# Minibinder design against an archaeal hydroxyacylglutathione hydrolase

The target is an archaeal hydroxyacylglutathione hydrolase, a member of the metallo-β-lactamase fold family.

Target sequence: MRIRDGVYWYKEKGLFDANTYVIRDELTVLIDPGFEIYLGLRLEEMEEDGINAVDIDLITLTHLHPDHCNATAALKDISGAKVALHPSQMEYLDIMLEEVSRVLGVGTGPKFVVDSVLDENLSIGDTELRIVHTPGHSPGSVCFYVSAEKILICGDLVFEKSIGRTDLPFGNKEELEKSINKISALDTELLLPGHGAIIEGRSNVKRNYEFITECLDRHSRIFQ

Starting 64-residue binder: MDEILERIAEALQRSFEERLERIRKRAEEEGETIKITKIEDDGSISYRVIFEDGEFIDFFLRRI

Predicted complex (target, then binder):
């Protein structure tokens, strides 16, 4: 579903899936391909919007949890896209998937080839994505910020009236809280989380951060 | 339904119940009263942790 010029949202389809976002300019970038079992349905929705699998130039990730990255290898094979990861994701690539899969009692999924390492910015034409390291949910968690349009793709940092969990392997509550405070300083008109509803409007985004941070300020010692 | 999805569903349920129990234990240790309410909305299941001051935060079974 197109939500802005060159910006598309494909809702999570079921158990163990995530929201997929596509940013389209001269290059087409897909963020978080989700779980492989739902990839066919997602590709059908993309085709309805005029985006074929072969049109995808780059696959990248908000973080290395299987519900976001499991379909990466399959999508790369279908599309011919390159895979690009943030340096923090490269450090944890194999161990993150092993440990999360072990705790959940599921397989790691197919390995994928990483073609390049992302820097602080990604240019896809006139559109510039700033990449912000926001650890806590996982050590390799990042946000993608489209500063010109005030769009934040935040993975599992925050959701509508909720936060990312920190109790899976390599999670850190203190780091999550610091990352939320850091990212909440960005002027954001459209918040695109890894799960659940998008948040539209500068006031609505601000109220969501205030709701979360007030709860954490009073009650964070209870959460882990 | 795929056998893998059933195993994932069981693992998610177990992990989530353990997380809620840790929250209850921590609240008791801190002397803080909480209420945990199940919310079902369009087939989605979440749990709302409600504090005495009326503030809350939602936790979702399906969010890894």
């Amino acid at each position: 579903m197109r939500i802005r010029d060159g910006v598309y949202w494909y809702k999570e389809k079921g158990l163990f899936d995530a929201n997929t976002y596509v940013i389209r300019d001269e290059l087409t970038v897909l963020i978080d391909p989700g779980f492989e079992i739902y990839l066919g349905l997602r590709l059908e929705e993309m085709e309805e919007d005029g985006i074929n699998a072969v049109d995808i130039d780059l696959i990248t990730l908000t973080h290395l949890h299987p519900d976001h990255c499991n379909a990466t290898a399959a999508l790369k094979d279908i599309s011919g896209a390159k895979v690009a990861l943030h340096p923090s994701q490269m450090e944890y690539l194999d161990i993150m998937l092993e440990e999360v899969s072990r705790v959940l009692g599921v397989g790691t999924g197919p390995k994928f080839v990483v073609d390049s390492v992302l820097d602080e910015n990604l240019s896809i034409g006139d559109t510039e994505l700033r990449i912000v390291h926001t650890p806590g949910h996982s050590p390799g968690s990042v946000c993608f910020y489209v500063s010109a349009e005030k769009i934040l793709i935040c993975g599992d940092l925050v959701f509508e009236k909720s936060i990312g969990r920190t109790d899976l392997p390599f999670g850190n509550k203190e780091e999550l809280e610091k990352s939320i405070n850091k990212i909440s300083a960005l002027d954001t008109e459209l918040l695109l989380p890894g799960h659940g509803a998008i948040i539209e409007g500068r006031s609505n985004v601000k109220r969501n951060y205030e709701f979360i941070t007030e709860c954490l300020d009073r009650h964070s010692r209870i959460f882990q | 339904m795929d056998e893998i999805l059933e195993r994932i569903a069981e693992a998610l349920q177990r992990s989530f119940e353990e997380r809620l129990e840790r929250i209850r234990k921590r609240a008791e240790e801190e002397g803080e009263t909480i209420k945990i309410t199940k919310i079902e909305d369009d087939g989605s299941i979440s749990y709302r942790v409600i504090f005495e001051d009326g503030e809350f935060i939602d936790f979702f079974l399906r969010r890894i």

The site runs from a hydrophobic patch around target Leu15, Phe16 and Leu104, past a histidine-rich pocket and a loop bearing Arg165 and Asp167, to the helix spanning Phe211 to Phe223. All structures and binding effects here are model predictions, and none is an experimental finding.

Mutations are always in the binder. Each candidate is built on and compared with the baseline, the best design up to that point.

## The binder's first helix and the target's C-terminal helix

Leu12Asn/Asp53Leu is predicted to be strongly deleterious. In the baseline, helix residue Leu12 rests against target Leu15, while loop residue Asp53 forms a salt bridge with target Arg218 and a hydrogen bond with His219. The candidate cannot be placed reliably, and either chemical mismatch could be responsible.

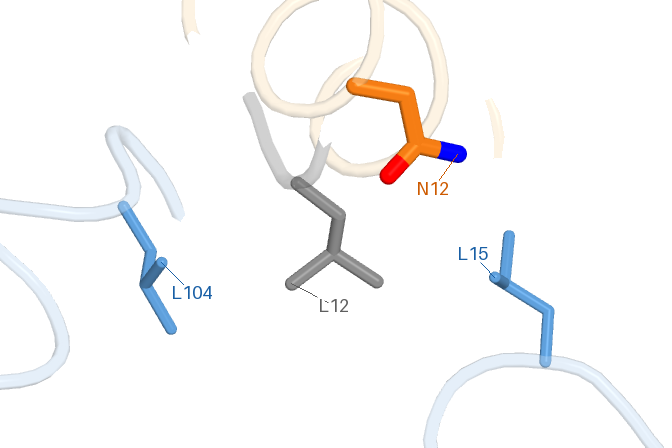
Leu12Asn near target Leu15 and Leu104, with the variant laid onto the earlier design's pose (old side chain gray, new orange, target residues blue). Here and below, any dashes link polar atoms that lie close in one sampled model; the description keeps to bonds found in a majority of the models.

Ile23Ser/Glu55Pro also has a strongly deleterious predicted effect. Helix residue Ile23 normally covers target Ile222 and Phe223, and Glu55, in the third strand, pairs with target Arg218. No dependable complex emerges, perhaps because serine offers little hydrophobic surface or because proline disturbs the strand.

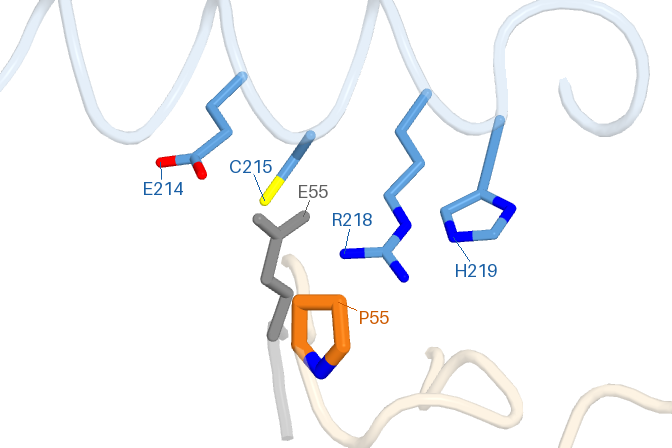
Glu55Pro beside target Glu214, Cys215, Arg218 and His219.

## The binder's tail and the central loops

Arg63Ile/Ile64Asp is predicted to be highly deleterious. In the baseline's tail, Arg63 lies against target Phe159 and His195. Ile64 contacts target Phe16, His65, Asp67 and Leu104, and its backbone hydrogen-bonds to His65 and His137. The new binding mode is uncertain, but a carboxylate near Asp67 is a plausible liability.

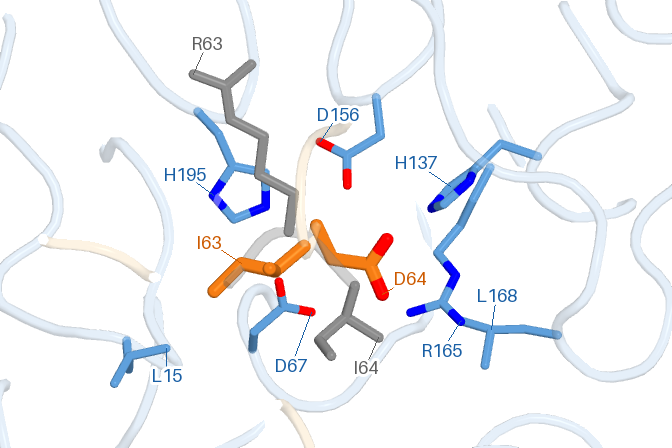
Arg63Ile/Ile64Asp among target residues including Asp67, His137, Asp156 and His195.

Arg62Asp is predicted to be beneficial and enters the baseline. The arginine leans on target Leu15, whereas the shorter aspartate only grazes Leu15 and His195. These contacts do not explain the gain.

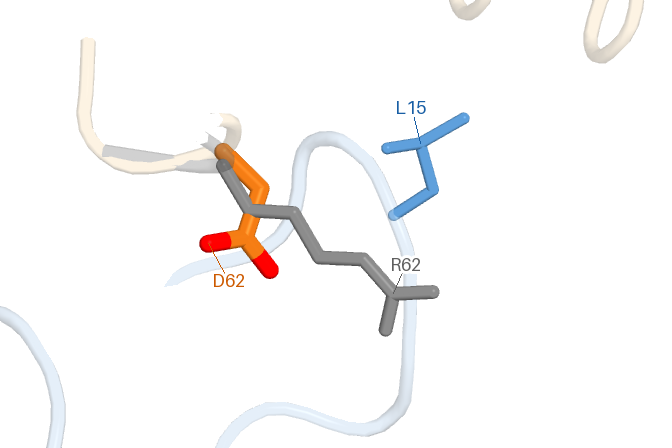
Arg62Asp near target Leu15.

For Ser15Gln/Phe60Thr, the prediction is strongly deleterious. Binder Ser15, on the helix, hydrogen-bonds to target Arg165, while Phe60 only brushes target Ser162. Glutamine may be too long for the serine's role, but the model gives no trustworthy arrangement and the mutations cannot be separated.

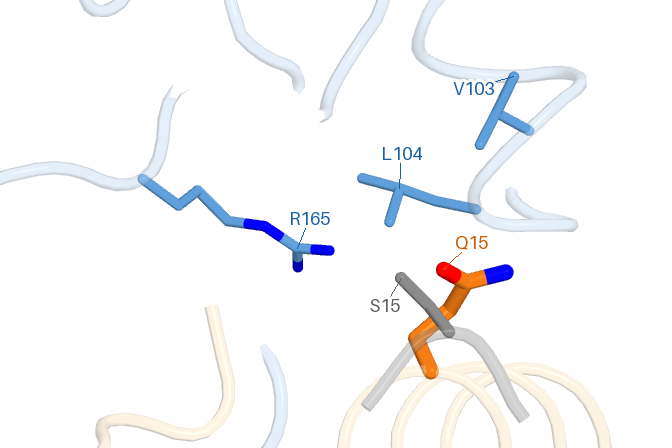
Ser15Gln with target Val103, Leu104 and Arg165.

Phe59Tyr/Arg63Ala is predicted to be deleterious. Strand residue 59 still meets target Phe223, and Ala63 still touches target Phe159 and His195. Elsewhere, binder Glu32 and Asp53 lose their hydrogen bonds to target His219, which may outweigh new contacts with target Lys161 and Phe159.

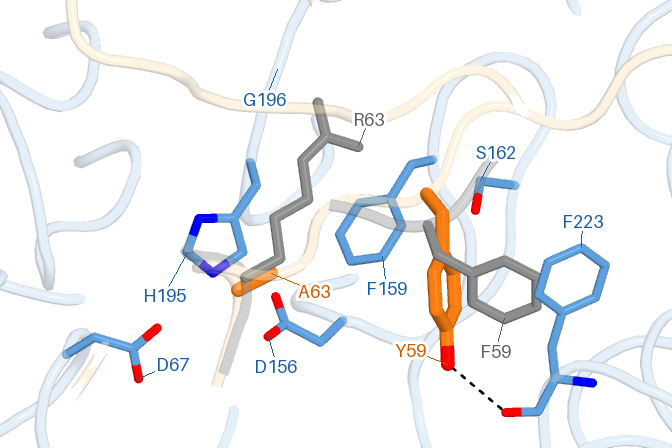
Phe59Tyr/Arg63Ala with target residues including Phe159, His195 and Phe223.

## The hydrophobic patches on either side

A strongly deleterious effect is predicted for Arg26Asn/Phe51Pro. Helix residue Arg26 lies on target Ile222, and Phe51, in the second strand, spans target Cys215, His219, Ile222 and Phe223. Proline removes that ring and a backbone hydrogen-bond donor, which could explain why the candidate has no well-defined placement.

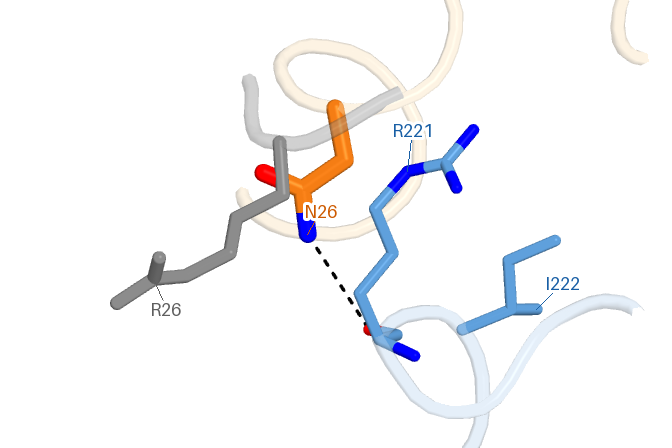
Arg26Asn beside target Arg221 and Ile222.

Ile8Val/Glu32Gly is likewise predicted to be very deleterious. Helix residue Ile8 nestles among target Leu15, Phe16, Phe35 and Val106, while Glu32 hydrogen-bonds to target His219 and touches Ile222. The complex becomes uncertain, possibly because shortening both side chains loosens both sides of the interface.

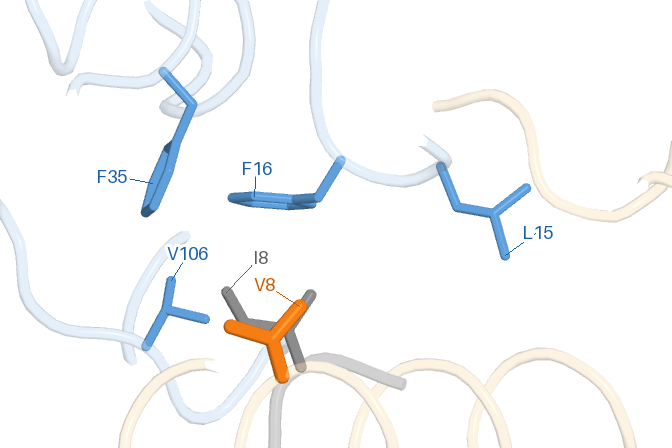
Ile8Val among target Leu15, Phe16, Phe35 and Val106.

## The Arg165 loop and its surroundings

Arg22Gln/Phe56Met is predicted to be deleterious. Helix residue Arg22 forms a salt bridge with target Asp167, though it also sits near Arg165; glutamine makes no lasting contact. On the third strand, methionine scarcely reaches target Phe211, which Phe56 lies against. Either loss could matter.

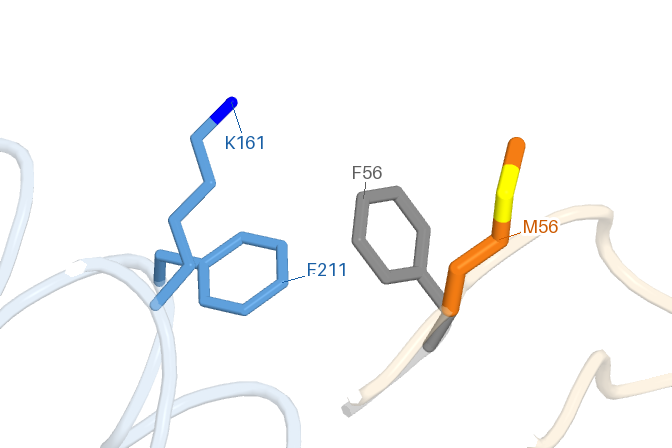
Phe56Met near target Lys161 and Phe211.

Arg19Phe/Ile64Val is predicted to be strongly beneficial, and both mutations are carried forward. Helix residue Arg19 pairs with target Asp167 but brings positive charge close to Arg165. Phenylalanine lies against both without that repulsion. Val64 keeps the isoleucine's contacts, reaches target Leu168 and adds a backbone hydrogen bond to Asp67. Binder Ile23 also gains contact with target Phe223. This candidate alone cannot divide the credit.

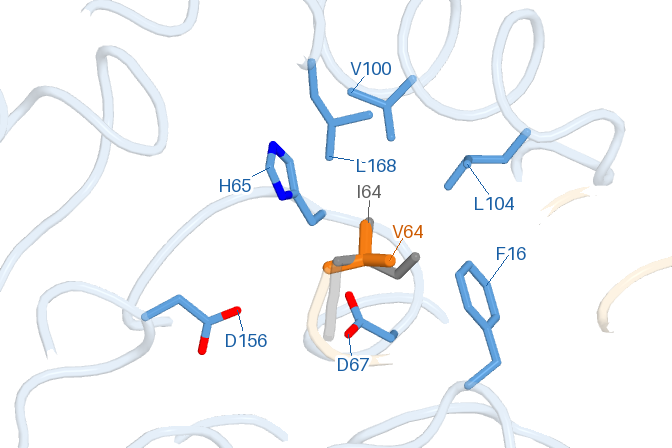
Ile64Val among target residues including Phe16, His65, Asp67, Leu104 and Leu168.

## Packing around Leu15 and Phe223

The model predicts Ala11Tyr/Ile23Thr to be deleterious. On the helix, Tyr11 adds target Val103 to the alanine's contact with Leu104, and the more polar Thr23 still meets target Ile222 and Phe223. However, binder Ile8 and Leu12 both leave target Leu15, and Ile8 also leaves Phe35. The bulky tyrosine may be displacing the helix.

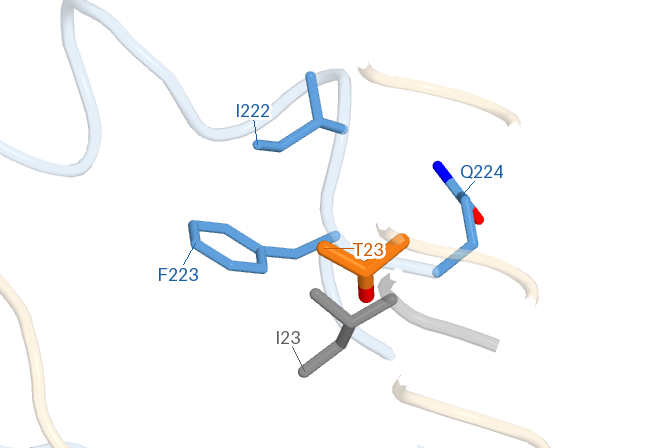
Ile23Thr beside target Ile222, Phe223 and Gln224.

Phe51Leu/Phe59Leu is predicted to be strongly deleterious. Leu51 keeps target His219 and Phe223 but loses Cys215 and Ile222. Leu59 gives up target Ile163 and only skims Ser162 and Phe223. Hydrophobicity alone seems insufficient, and at least one of these strand positions probably needs a ring's breadth.

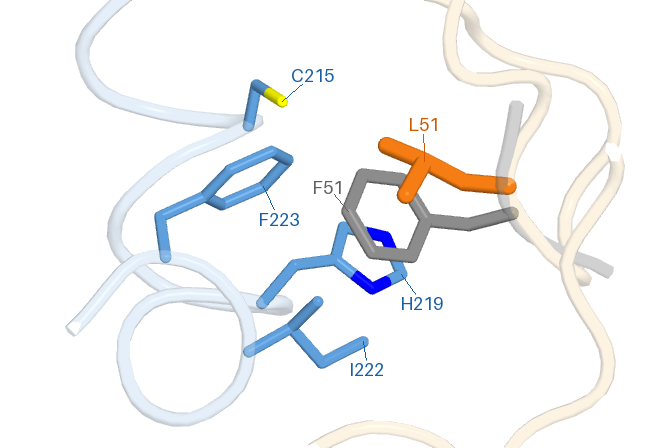
Phe51Leu against target Cys215, His219, Ile222 and Phe223.

Leu5Glu/Glu32Ser also carries a strongly deleterious prediction. Helix residue 5 trades its contact with target Ile37 for one with Leu15 and a hydrogen bond to Tyr38. Ser32 loses the glutamate's hydrogen bond to target His219. Binder Ile8 and Leu12 again part from target Leu15, suggesting a shift that the new polar contacts do not repay.

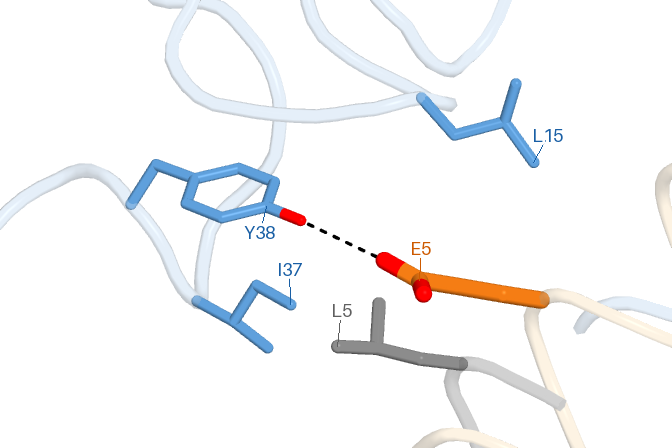
Leu5Glu near target Leu15, Ile37 and Tyr38.

## The strand edge beside Glu214

Ser44Lys/Glu55His is predicted to be beneficial, and both join the baseline. Position 44, in the second strand, has no persistent target contact with either side chain. Glu55 forms a salt bridge with target Arg218 and a hydrogen bond to the Cys215 backbone, but sits close to the like-charged Glu214. Histidine lies against all three, while binder Ile57 moves from target Ser162 and Ile163 toward Ile212. Relief of repulsion is a plausible cause, although Lys44 may contribute indirectly.

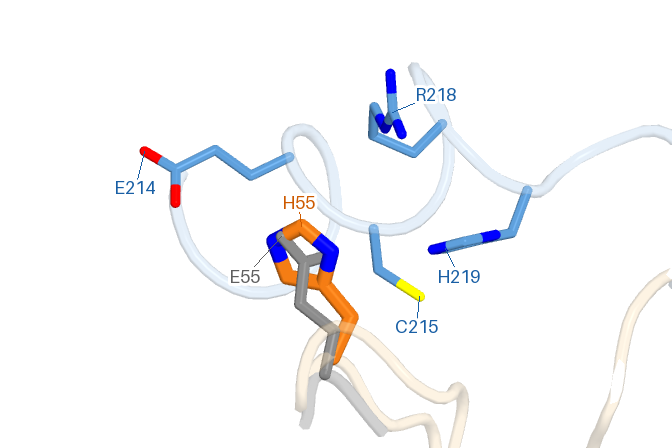
Glu55His beside target Glu214, Cys215, Arg218 and His219.

## The tail and the helix face

Arg63Tyr is predicted to be neutral, so the baseline keeps arginine. Both side chains lie against target Phe159 and His195, suggesting that positive charge is dispensable here.

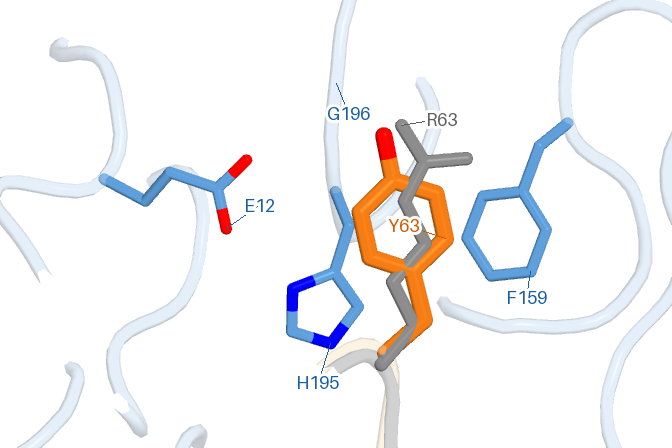
Arg63Tyr with target Glu12, Phe159, His195 and Gly196.

Leu12Ile is also neutral in the prediction and is not adopted. Isoleucine preserves the contacts with target Leu15 and Phe16, which appear to accept either aliphatic shape.

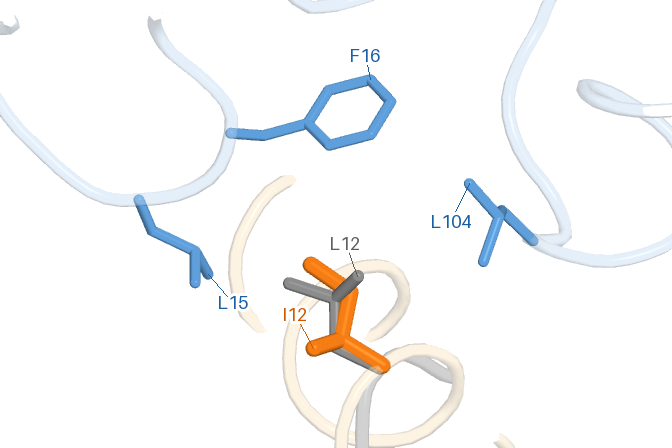
Leu12Ile near target Leu15, Phe16 and Leu104.

The reversion Phe19Arg is predicted to be deleterious, so phenylalanine stays. Arginine restores the salt bridge with target Asp167, along with the like-charge approach to Arg165. Binder Leu12 loses target Phe16, Ile23 loses Phe223, and Arg26 loses a hydrogen bond to Gln224. This single mutation supports a contribution from Phe19 to the earlier gain, but leaves that of Val64 unresolved.

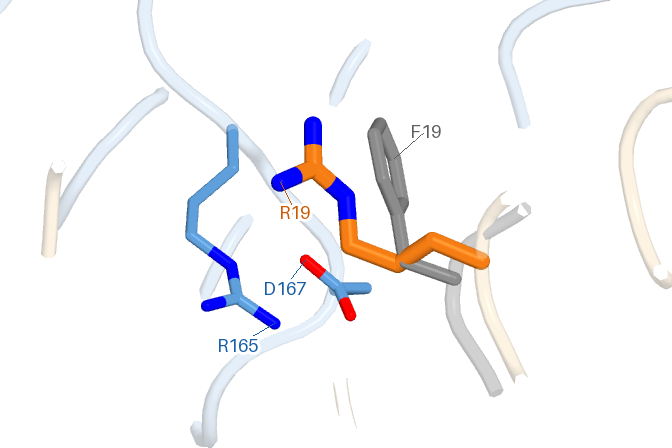
Phe19Arg beside target Arg165 and Asp167.

## The complete interface

The best design carries Arg19Phe/Ser44Lys/Glu55His/Arg62Asp/Ile64Val. Its interface is modelled with confidence, and it is predicted to bind far better than the starting design.

Final sequence: MDEILERIAEALQRSFEEFLERIRKRAEEEGETIKITKIEDDGKISYRVIFEDGHFIDFFLDRV

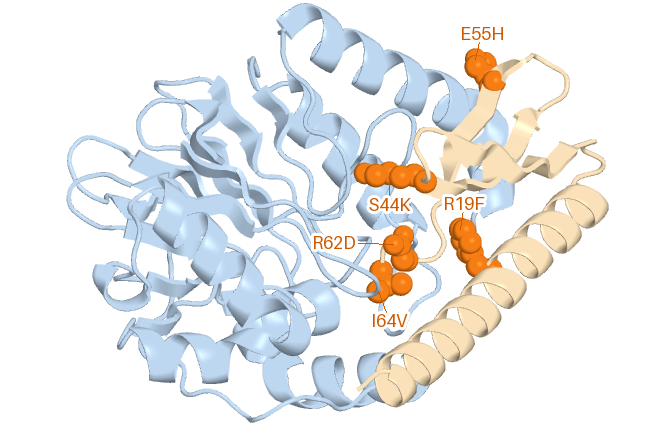
The final complex, with the target pale blue, the binder pale orange and side chains that differ from the start as orange spheres.

The predictions favor hydrophobic coverage on both sides of the site. Binder Ile8 and a leucine or isoleucine at 12 cover target Leu15 and Phe16, with a small residue at 11 alongside. Binder Ile23, Phe51, Ile57 and Phe59 gather around target Phe223, and Phe56 covers Phe211. Binder Glu32 and Asp53 supply hydrogen bonds to target His219, and Ser15 supplies one to Arg165. Most of these preferences rest on paired mutations or modelled contacts alone.

Where the target presents opposite charges together, the predictions favor a ring over a salt bridge: phenylalanine at binder position 19 against Arg165 and Asp167 and, less certainly, histidine at 55 against Glu214 and Arg218. In the tail, they favor aspartate over arginine at 62, accept arginine or tyrosine at 63, and suggest a compact hydrophobic residue at 64. Changes to avoid, each seen only within a double mutation, include proline in the contacting strands, smaller side chains at 51 and 59, polar residues in the hydrophobic patches, and an acidic side chain at 64.